User: The target is the endoribonuclease YoeB from Lactobacillaceae: MSYKIILIKQAKKDLKKYRGTPYVNTINEILKTIHNNPYEPTNSFEKLMPPGDGYYSRRINIQDRIVYKINSEEKLVTIFSVKGHYK

The starting nanobody, numbered sequentially, is: QVQLQESGGGLVQAGGSLRLSCATSTHAYTNFLIAWFRQAPGKEREFVAVLNLIFDSTDYANSVKNRFTISRDNAKNTVYLQMNSLKPEDTAVYYCAAALVSSDYYKSEGYPNWGQGTQVTVSS

Predicted complex (target, then binder):
């Protein structure tokens, strides 16, 4: 069973910055991975602190990561932002 | 699954213009590629145009480049195909299609979701 993906406005704004760069391919692969299994241990998959909040990230490049939240009951991923050095 | 509905087809004289609409079912969806394909009688379905909803980027078949424009109205969940300088060879059933993402966006096999089509007829 696959996951629905929601991009909030900030996430779309952040991702649009990669238009015309080679990182578009990496972003497409991350989106495919999230759709199929948002827990797949690829793209430097990381569970973010605090661990109970359900936030995760995946690396686009050496500086930037996509930040998202998984709702496993509803099979829904919400992508919130791209962060360069996430704090 | 996303549901797609095309509209705006009809009869138009060569040199004229027409705007097709593709309504999508919801804002919350997993389909970030929206494309137009067309099929003329006796021919295979061919790529016309694509819009990537993440990057707002577009691409076009060479045969329609500079005559057709794909765009989106986010408020209405509607993708448009503006067709200008229409030619008799543009006569076809036009289909809206959607996919999550695809590097092969020009191939119909890359799209799991399709509308029913709308007829465009360009008279000479």
């Amino acid at each position: 069973m696959s996951y629905k993906i929601i991009l909030i406005k900030q996430a779309k704004k952040d991702l649009k910055k990669y238009r015309g760069t080679p990182y578009v391919n990496t972003i497409n692969e991350i989106l495919k991975t999230i759709h199929n299994n948002p827990y797949e241990p690829t793209n430097s998959f990381e569970k973010l602190m605090p661990p109970g909040d359900g936030y995760y990230s995946r690396r686009i490049n050496i500086q930037d990561r996509i930040v998202y939240k998984i709702n496993s009951e509803e099979k829904l991923v919400t992508i919130f932002s791209v962060k360069g050095h996430y704090k | 699954q996303v549901q797609l509905q095309e509209s705006g087809g009809g009869l138009v004289q060569a040199g004229g213009s027409l705007r097709l609409s593709c309504a999508t079912s919801t804002h919350a969806y997993t389909n970030f590629l929206i494309a137009w394909f067309r099929q003329a009688p006796g021919k295979e379905r061919e790529f016309v145009a694509v819009l990537n909803l993440i990057f707002d980027s577009t691409d076009y078949a060479n045969s329609v480049k500079n005559r057709f424009t794909i765009s989106r109205d986010n408020a209405k969940n509607t993708v448009y195909l503006q067709m200008n300088s229409l030619k008799p060879e543009d006569t076809a059933v036009y289909y809206c299609a959607a996919a999550l993402v695809s590097s092969d966006y020009y191939k119909s096999e890359g799209y799991p979701n399709w509308g029913q089509g709308t007829q465009v007829t360009v008279s000479s």

Model: All structures and outcomes here come from computation, not from experiment.

User: The first step is F55M/L100G. What happens?

Model: The binder's Phe55, in CDR2, rests against target Leu15, Arg19, Val24 and Ile27, while its Leu100, in CDR3, meets target Lys32 and His35. The variant ranks lower and has no reliable pose. Losing an aromatic ring and a whole side chain probably weakens both patches, though their shares are unknown.

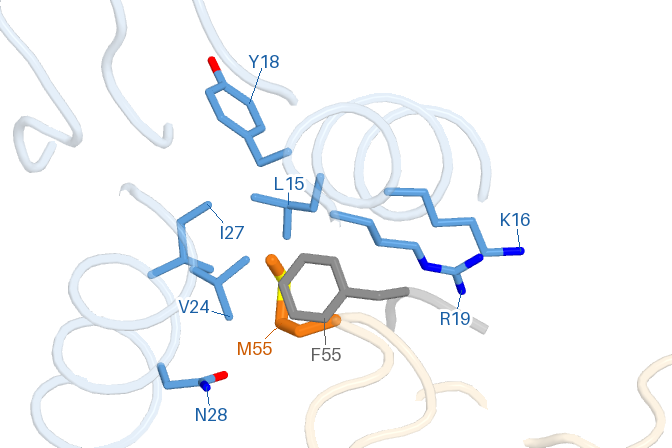
F55M near target Leu15, Arg19, Val24 and Ile27, with the old side chain gray, the new one orange and target residues blue. Each close-up shows one of several predicted models, with close polar atoms joined by dashes; the discussion ignores those that don't recur across predictions.

User: What about L53V/D56Y in CDR2?

Model: Leu53 has a backbone hydrogen bond with target Lys12, and Asp56 forms salt bridges with target Lys12 and Lys16. Predicted affinity decreases sharply, and the binder's placement becomes uncertain. Neutral tyrosine cannot replace those charge pairs, though valine may also contribute.

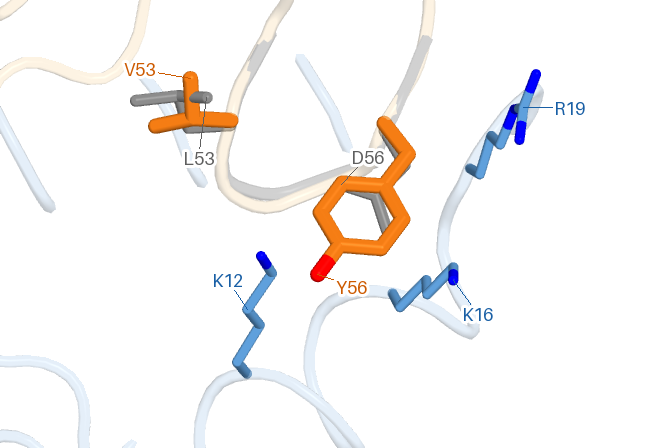
L53V/D56Y laid onto the earlier pose, with target Lys12, Lys16 and Arg19.

User: And A28R/F32L in CDR1?

Model: Ala28 grazes target Ile6, and Phe32 lies against Ile5 and Leu7 on the same strand. The ranking is essentially unchanged, so the working design stays.

Arg28 leans on target Ile6 and pairs with Glu74, while Leu32 shifts to target Leu31. The binder's Thr30 gains contact and a hydrogen bond with target Leu7. Its Asp56 gains a salt bridge to target Arg19, but loses the one to Lys12 and its close fit against Lys16. The Leu53 hydrogen bond also goes. Gains and losses seem to cancel.

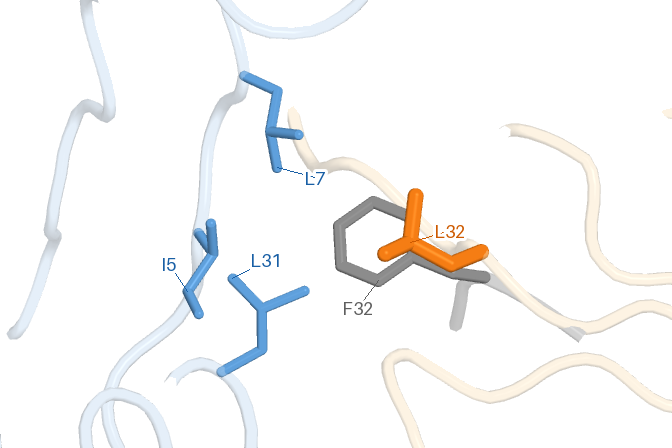
F32L with target Ile5, Leu7 and Leu31.

User: What does Y29S/T30S do?

Model: In CDR1, Tyr29 skims target Ile5, and Thr30 lightly brushes target Tyr3, Lys4, Ile5 and His35. This pair ranks higher and becomes the working design. Ser29 has no consistent contact, but Ser30 sits against Ile5 and hydrogen-bonds to its backbone. Smaller side chains may let the loop approach the strand, although neither mutation is tested alone.

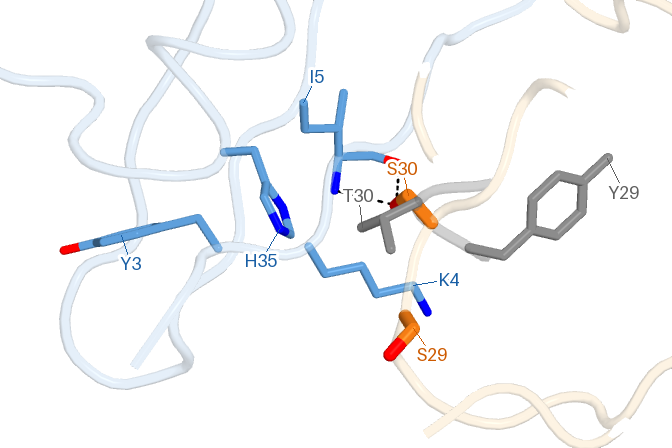
Y29S/T30S with target Tyr3, Lys4, Ile5 and His35.

User: How does F32L/L100F fare?

Model: Phe32 covers target Ile5 and Leu7, and Leu100 adjoins target Lys32 and His35. The result ranks far lower, with no dependable pose. Leucine may underfill one site, or phenylalanine may crowd the other.

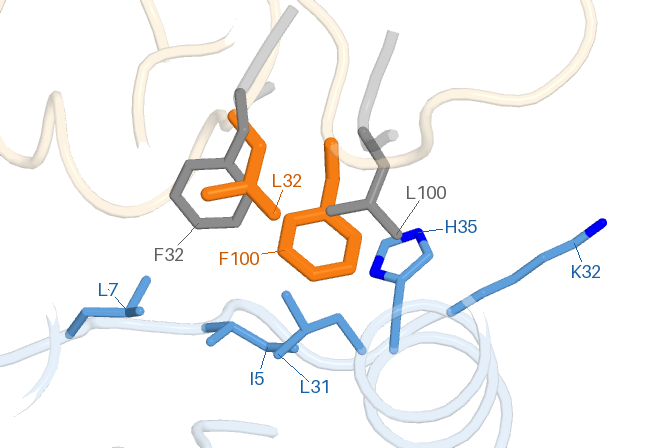
F32L/L100F with target Ile5, Leu7, Leu31, Lys32 and His35.

User: And V101I on its own?

Model: Val101, in CDR3, nestles against Asn28 and Lys32 on a target helix. With isoleucine, predicted affinity decreases steeply and no clear binding mode emerges. The mutation adds just one carbon, which suggests there is little spare room.

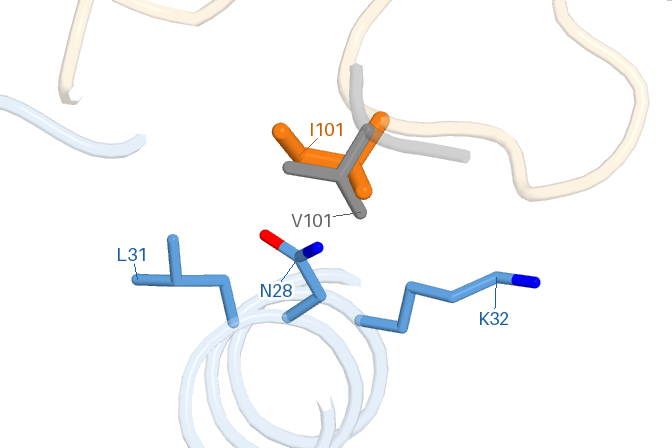
V101I with target Asn28, Leu31 and Lys32.

User: What about L100V/S103Y?

Model: Leu100 presses on target Lys32 and His35, while Ser103, also in CDR3, only grazes target Asn25 and Asn28. This ranks much lower, and the complex is poorly defined. Valine may fall short of the helix, or tyrosine may be too bulky beside it.

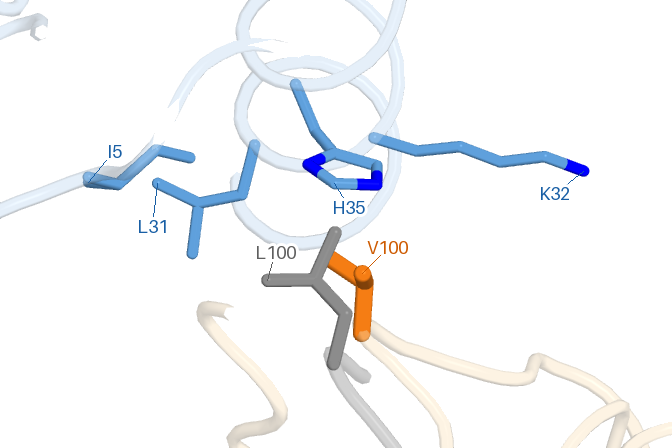
L100V with target Ile5, Leu31, Lys32 and His35.

User: What does F32L do alone?

Model: It removes the ring lying against target Ile5 and Leu7. Predicted affinity decreases greatly, without a trustworthy pose. The broad ring probably covers this hydrophobic patch better. Leucine was tolerated alongside Arg28, perhaps because the arginine's contacts compensated, but that design also still had Tyr29 and Thr30.

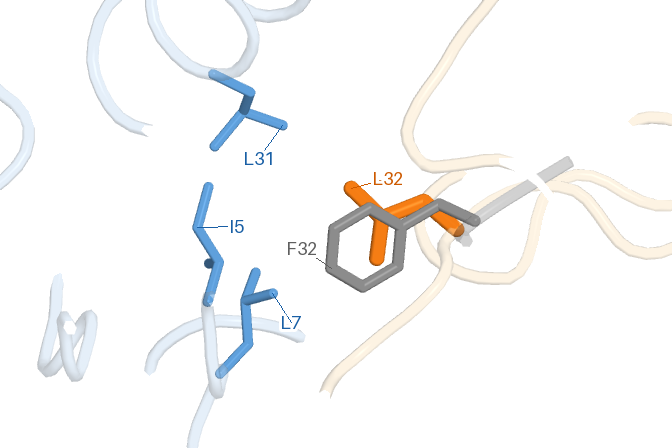
F32L with target Ile5, Leu7 and Leu31.

User: And L100I?

Model: Leu100 fits against target Lys32 and His35. Its isomer ranks far lower and leaves the docking unresolved. Size and hydrophobicity are nearly identical, so shape is the likely cause: isoleucine branches closer to the backbone.

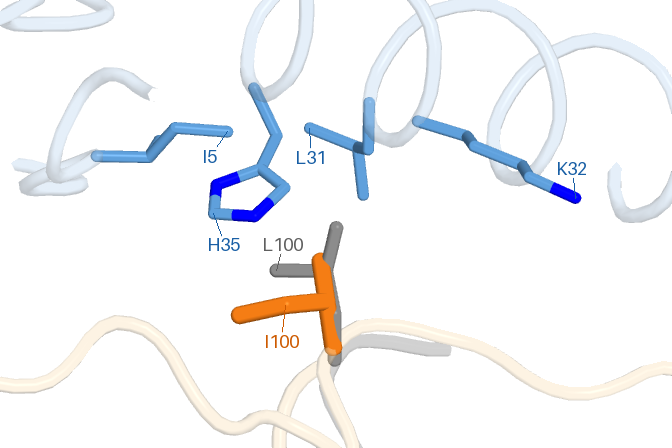
L100I with target Ile5, Leu31, Lys32 and His35.

User: How about L53I/D56H?

Model: Leu53 makes its backbone hydrogen bond with target Lys12, and Asp56 pairs with target Lys12 and Lys16. There is a large decrease in predicted affinity, and no convincing pose. Histidine, like tyrosine, lacks the negative charge that suits these lysines, but an effect of isoleucine cannot be excluded.

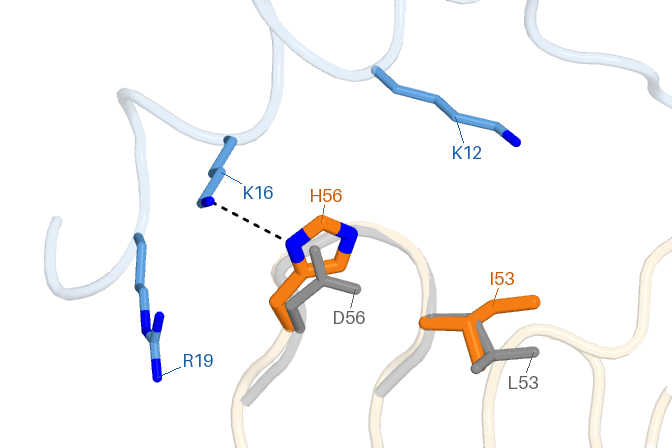
L53I/D56H with target Lys12, Lys16 and Arg19.

User: What happens with S103N?

Model: Ser103 makes only glancing contact with target Asn25 and Asn28. Predicted affinity increases, and the working design takes on this mutation. Asn103 settles against Asn25 and hydrogen-bonds to Asn28. Its amide, which both donates and accepts hydrogen bonds, apparently reaches polar partners that serine is too short to engage.

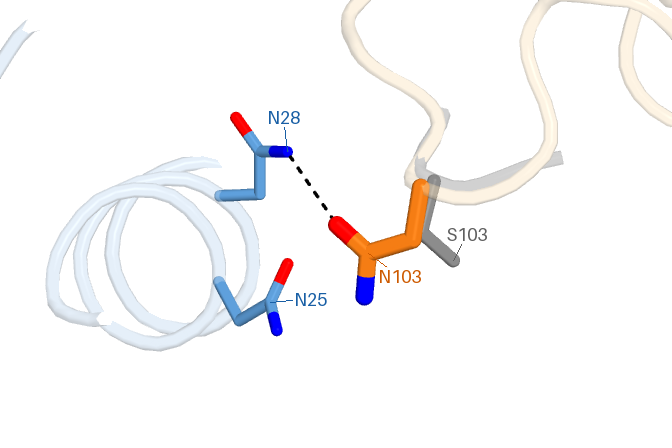
S103N with target Asn25 and Asn28.

User: And F32W/V101I?

Model: Phe32 sits on target Ile5 and Leu7, and Val101 on target Asn28 and Lys32. Enlarging both ranks far lower, with no settled placement. V101I alone already caused a large drop, so this says little about tryptophan.

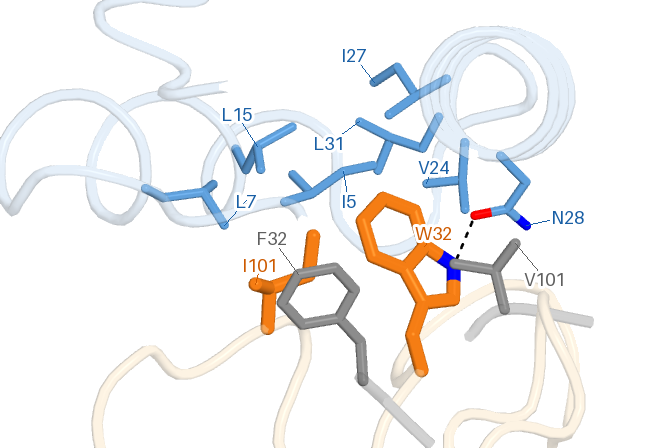
F32W/V101I with target Ile5, Leu7, Leu15, Val24, Ile27, Asn28 and Leu31.

User: What does L53F/F55N give?

Model: Leu53 has its backbone hydrogen bond with target Lys12. Phe55 now contacts target Leu15, Arg19 and Val24, and has a backbone hydrogen bond with Arg19. Predicted affinity decreases markedly, and the pose is uncertain. Small, polar asparagine seems ill suited to this largely hydrophobic surface, though the added bulk at 53 could matter too.

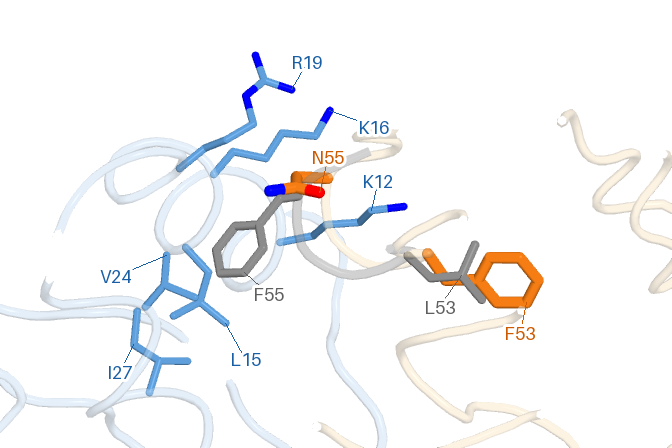
L53F/F55N laid onto the earlier pose, with target Lys12, Leu15, Lys16, Arg19, Val24 and Ile27.

User: How does D56G/L100I compare?

Model: Asp56 bridges target Lys12 and Lys16, while Leu100 touches target Lys32 and His35. The variant ranks much lower and lacks a credible pose. Glycine cannot form salt bridges, but L100I alone could account for the decline.

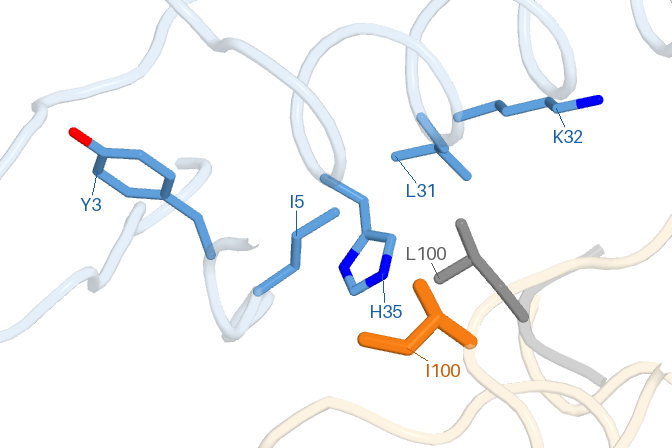
L100I with target Tyr3, Ile5, Leu31, Lys32 and His35.

User: What about N52S/G110E?

Model: Neither Asn52 in CDR2 nor Gly110 in CDR3 touches the target consistently. The pair ranks higher and is carried into the working design. Ser52 still has no lasting contact, Glu110 just reaches target Lys32, and the binder's Phe55 regains contact with target Ile27. Charge attraction or a subtle CDR2 adjustment might help, but these contacts do not clearly explain the gain.

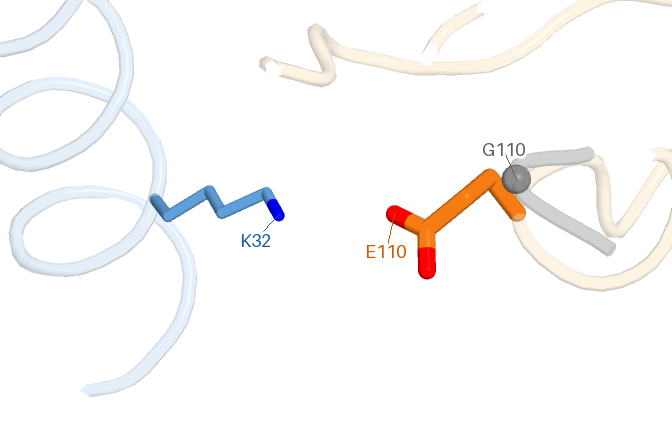
G110E with target Lys32.

User: And F55L/V101S?

Model: Phe55 spans target Leu15, Arg19, Val24 and Ile27, keeping its backbone hydrogen bond with Arg19. Val101 contacts target Asn28, Leu31 and Lys32. Predicted affinity decreases substantially, and no firm pose results. Both replacements offer less nonpolar surface, so either could loosen the fit.

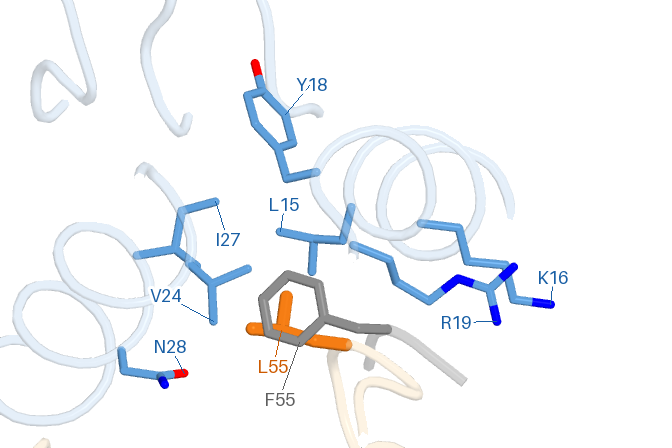
F55L with target Leu15, Lys16, Tyr18, Arg19, Val24, Ile27 and Asn28.

User: What does F32V do?

Model: Phe32 still rests on target Ile5 and Leu7. Valine ranks far lower, leaving the binder's position in doubt. As with leucine, a smaller aliphatic side chain probably covers too little of the strand.

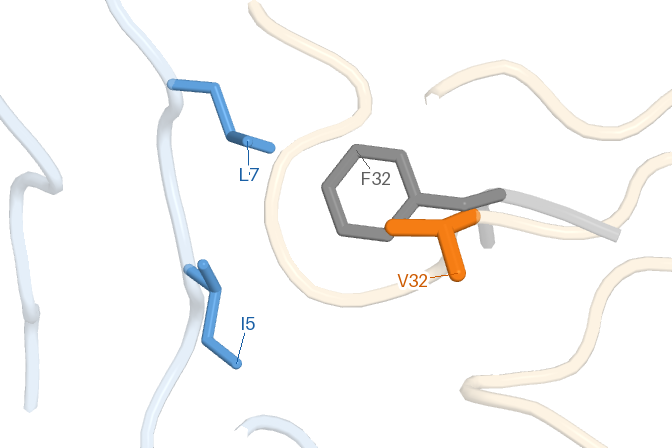
F32V with target Ile5 and Leu7.

User: Which design is best overall?

Model: The one carrying Y29S/T30S/N52S/S103N/G110E ranks far higher than the start, and its interface is predicted with confidence.

Its sequence is: QVQLQESGGGLVQAGGSLRLSCATSTHASSNFLIAWFRQAPGKEREFVAVLSLIFDSTDYANSVKNRFTISRDNAKNTVYLQMNSLKPEDTAVYYCAAALVSNDYYKSEEYPNWGQGTQVTVSS

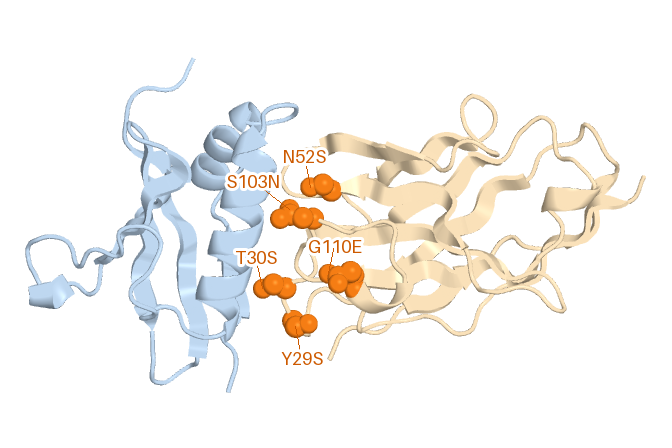
The final complex, with the target pale blue, the binder pale orange and side chains that differ from the start as orange spheres.

User: What does this target want from a binder?

Model: The predictions favor a closely fitted hydrophobic core. The binder's Phe32 covers target Ile5 and Leu7, its Ile54 (never varied) meets target Leu7 and Leu15, and its Phe55 spans target Leu15, Arg19, Val24 and Ile27. In CDR3, Leu100 and Val101 fit the target helix from Asn28 to His35.

Around that core, they favor matched polar groups: acidic Asp56 facing target Lys12 and Lys16, small Ser30 bonding to the backbone of target Ile5, and the Asn103 amide bonding to target Asn25 and Asn28. The binder's Leu53 adds a backbone hydrogen bond with target Lys12. Support for keeping Leu53, Phe55 and Asp56 comes only from paired mutations.

The predictions argue against shrinking Phe32 on its own, putting isoleucine at 100 or 101, and probably losing the ring at 55 or the charge at 56. Every gain comes from placing polar residues at positions that had little or no contact, while leaving the core intact.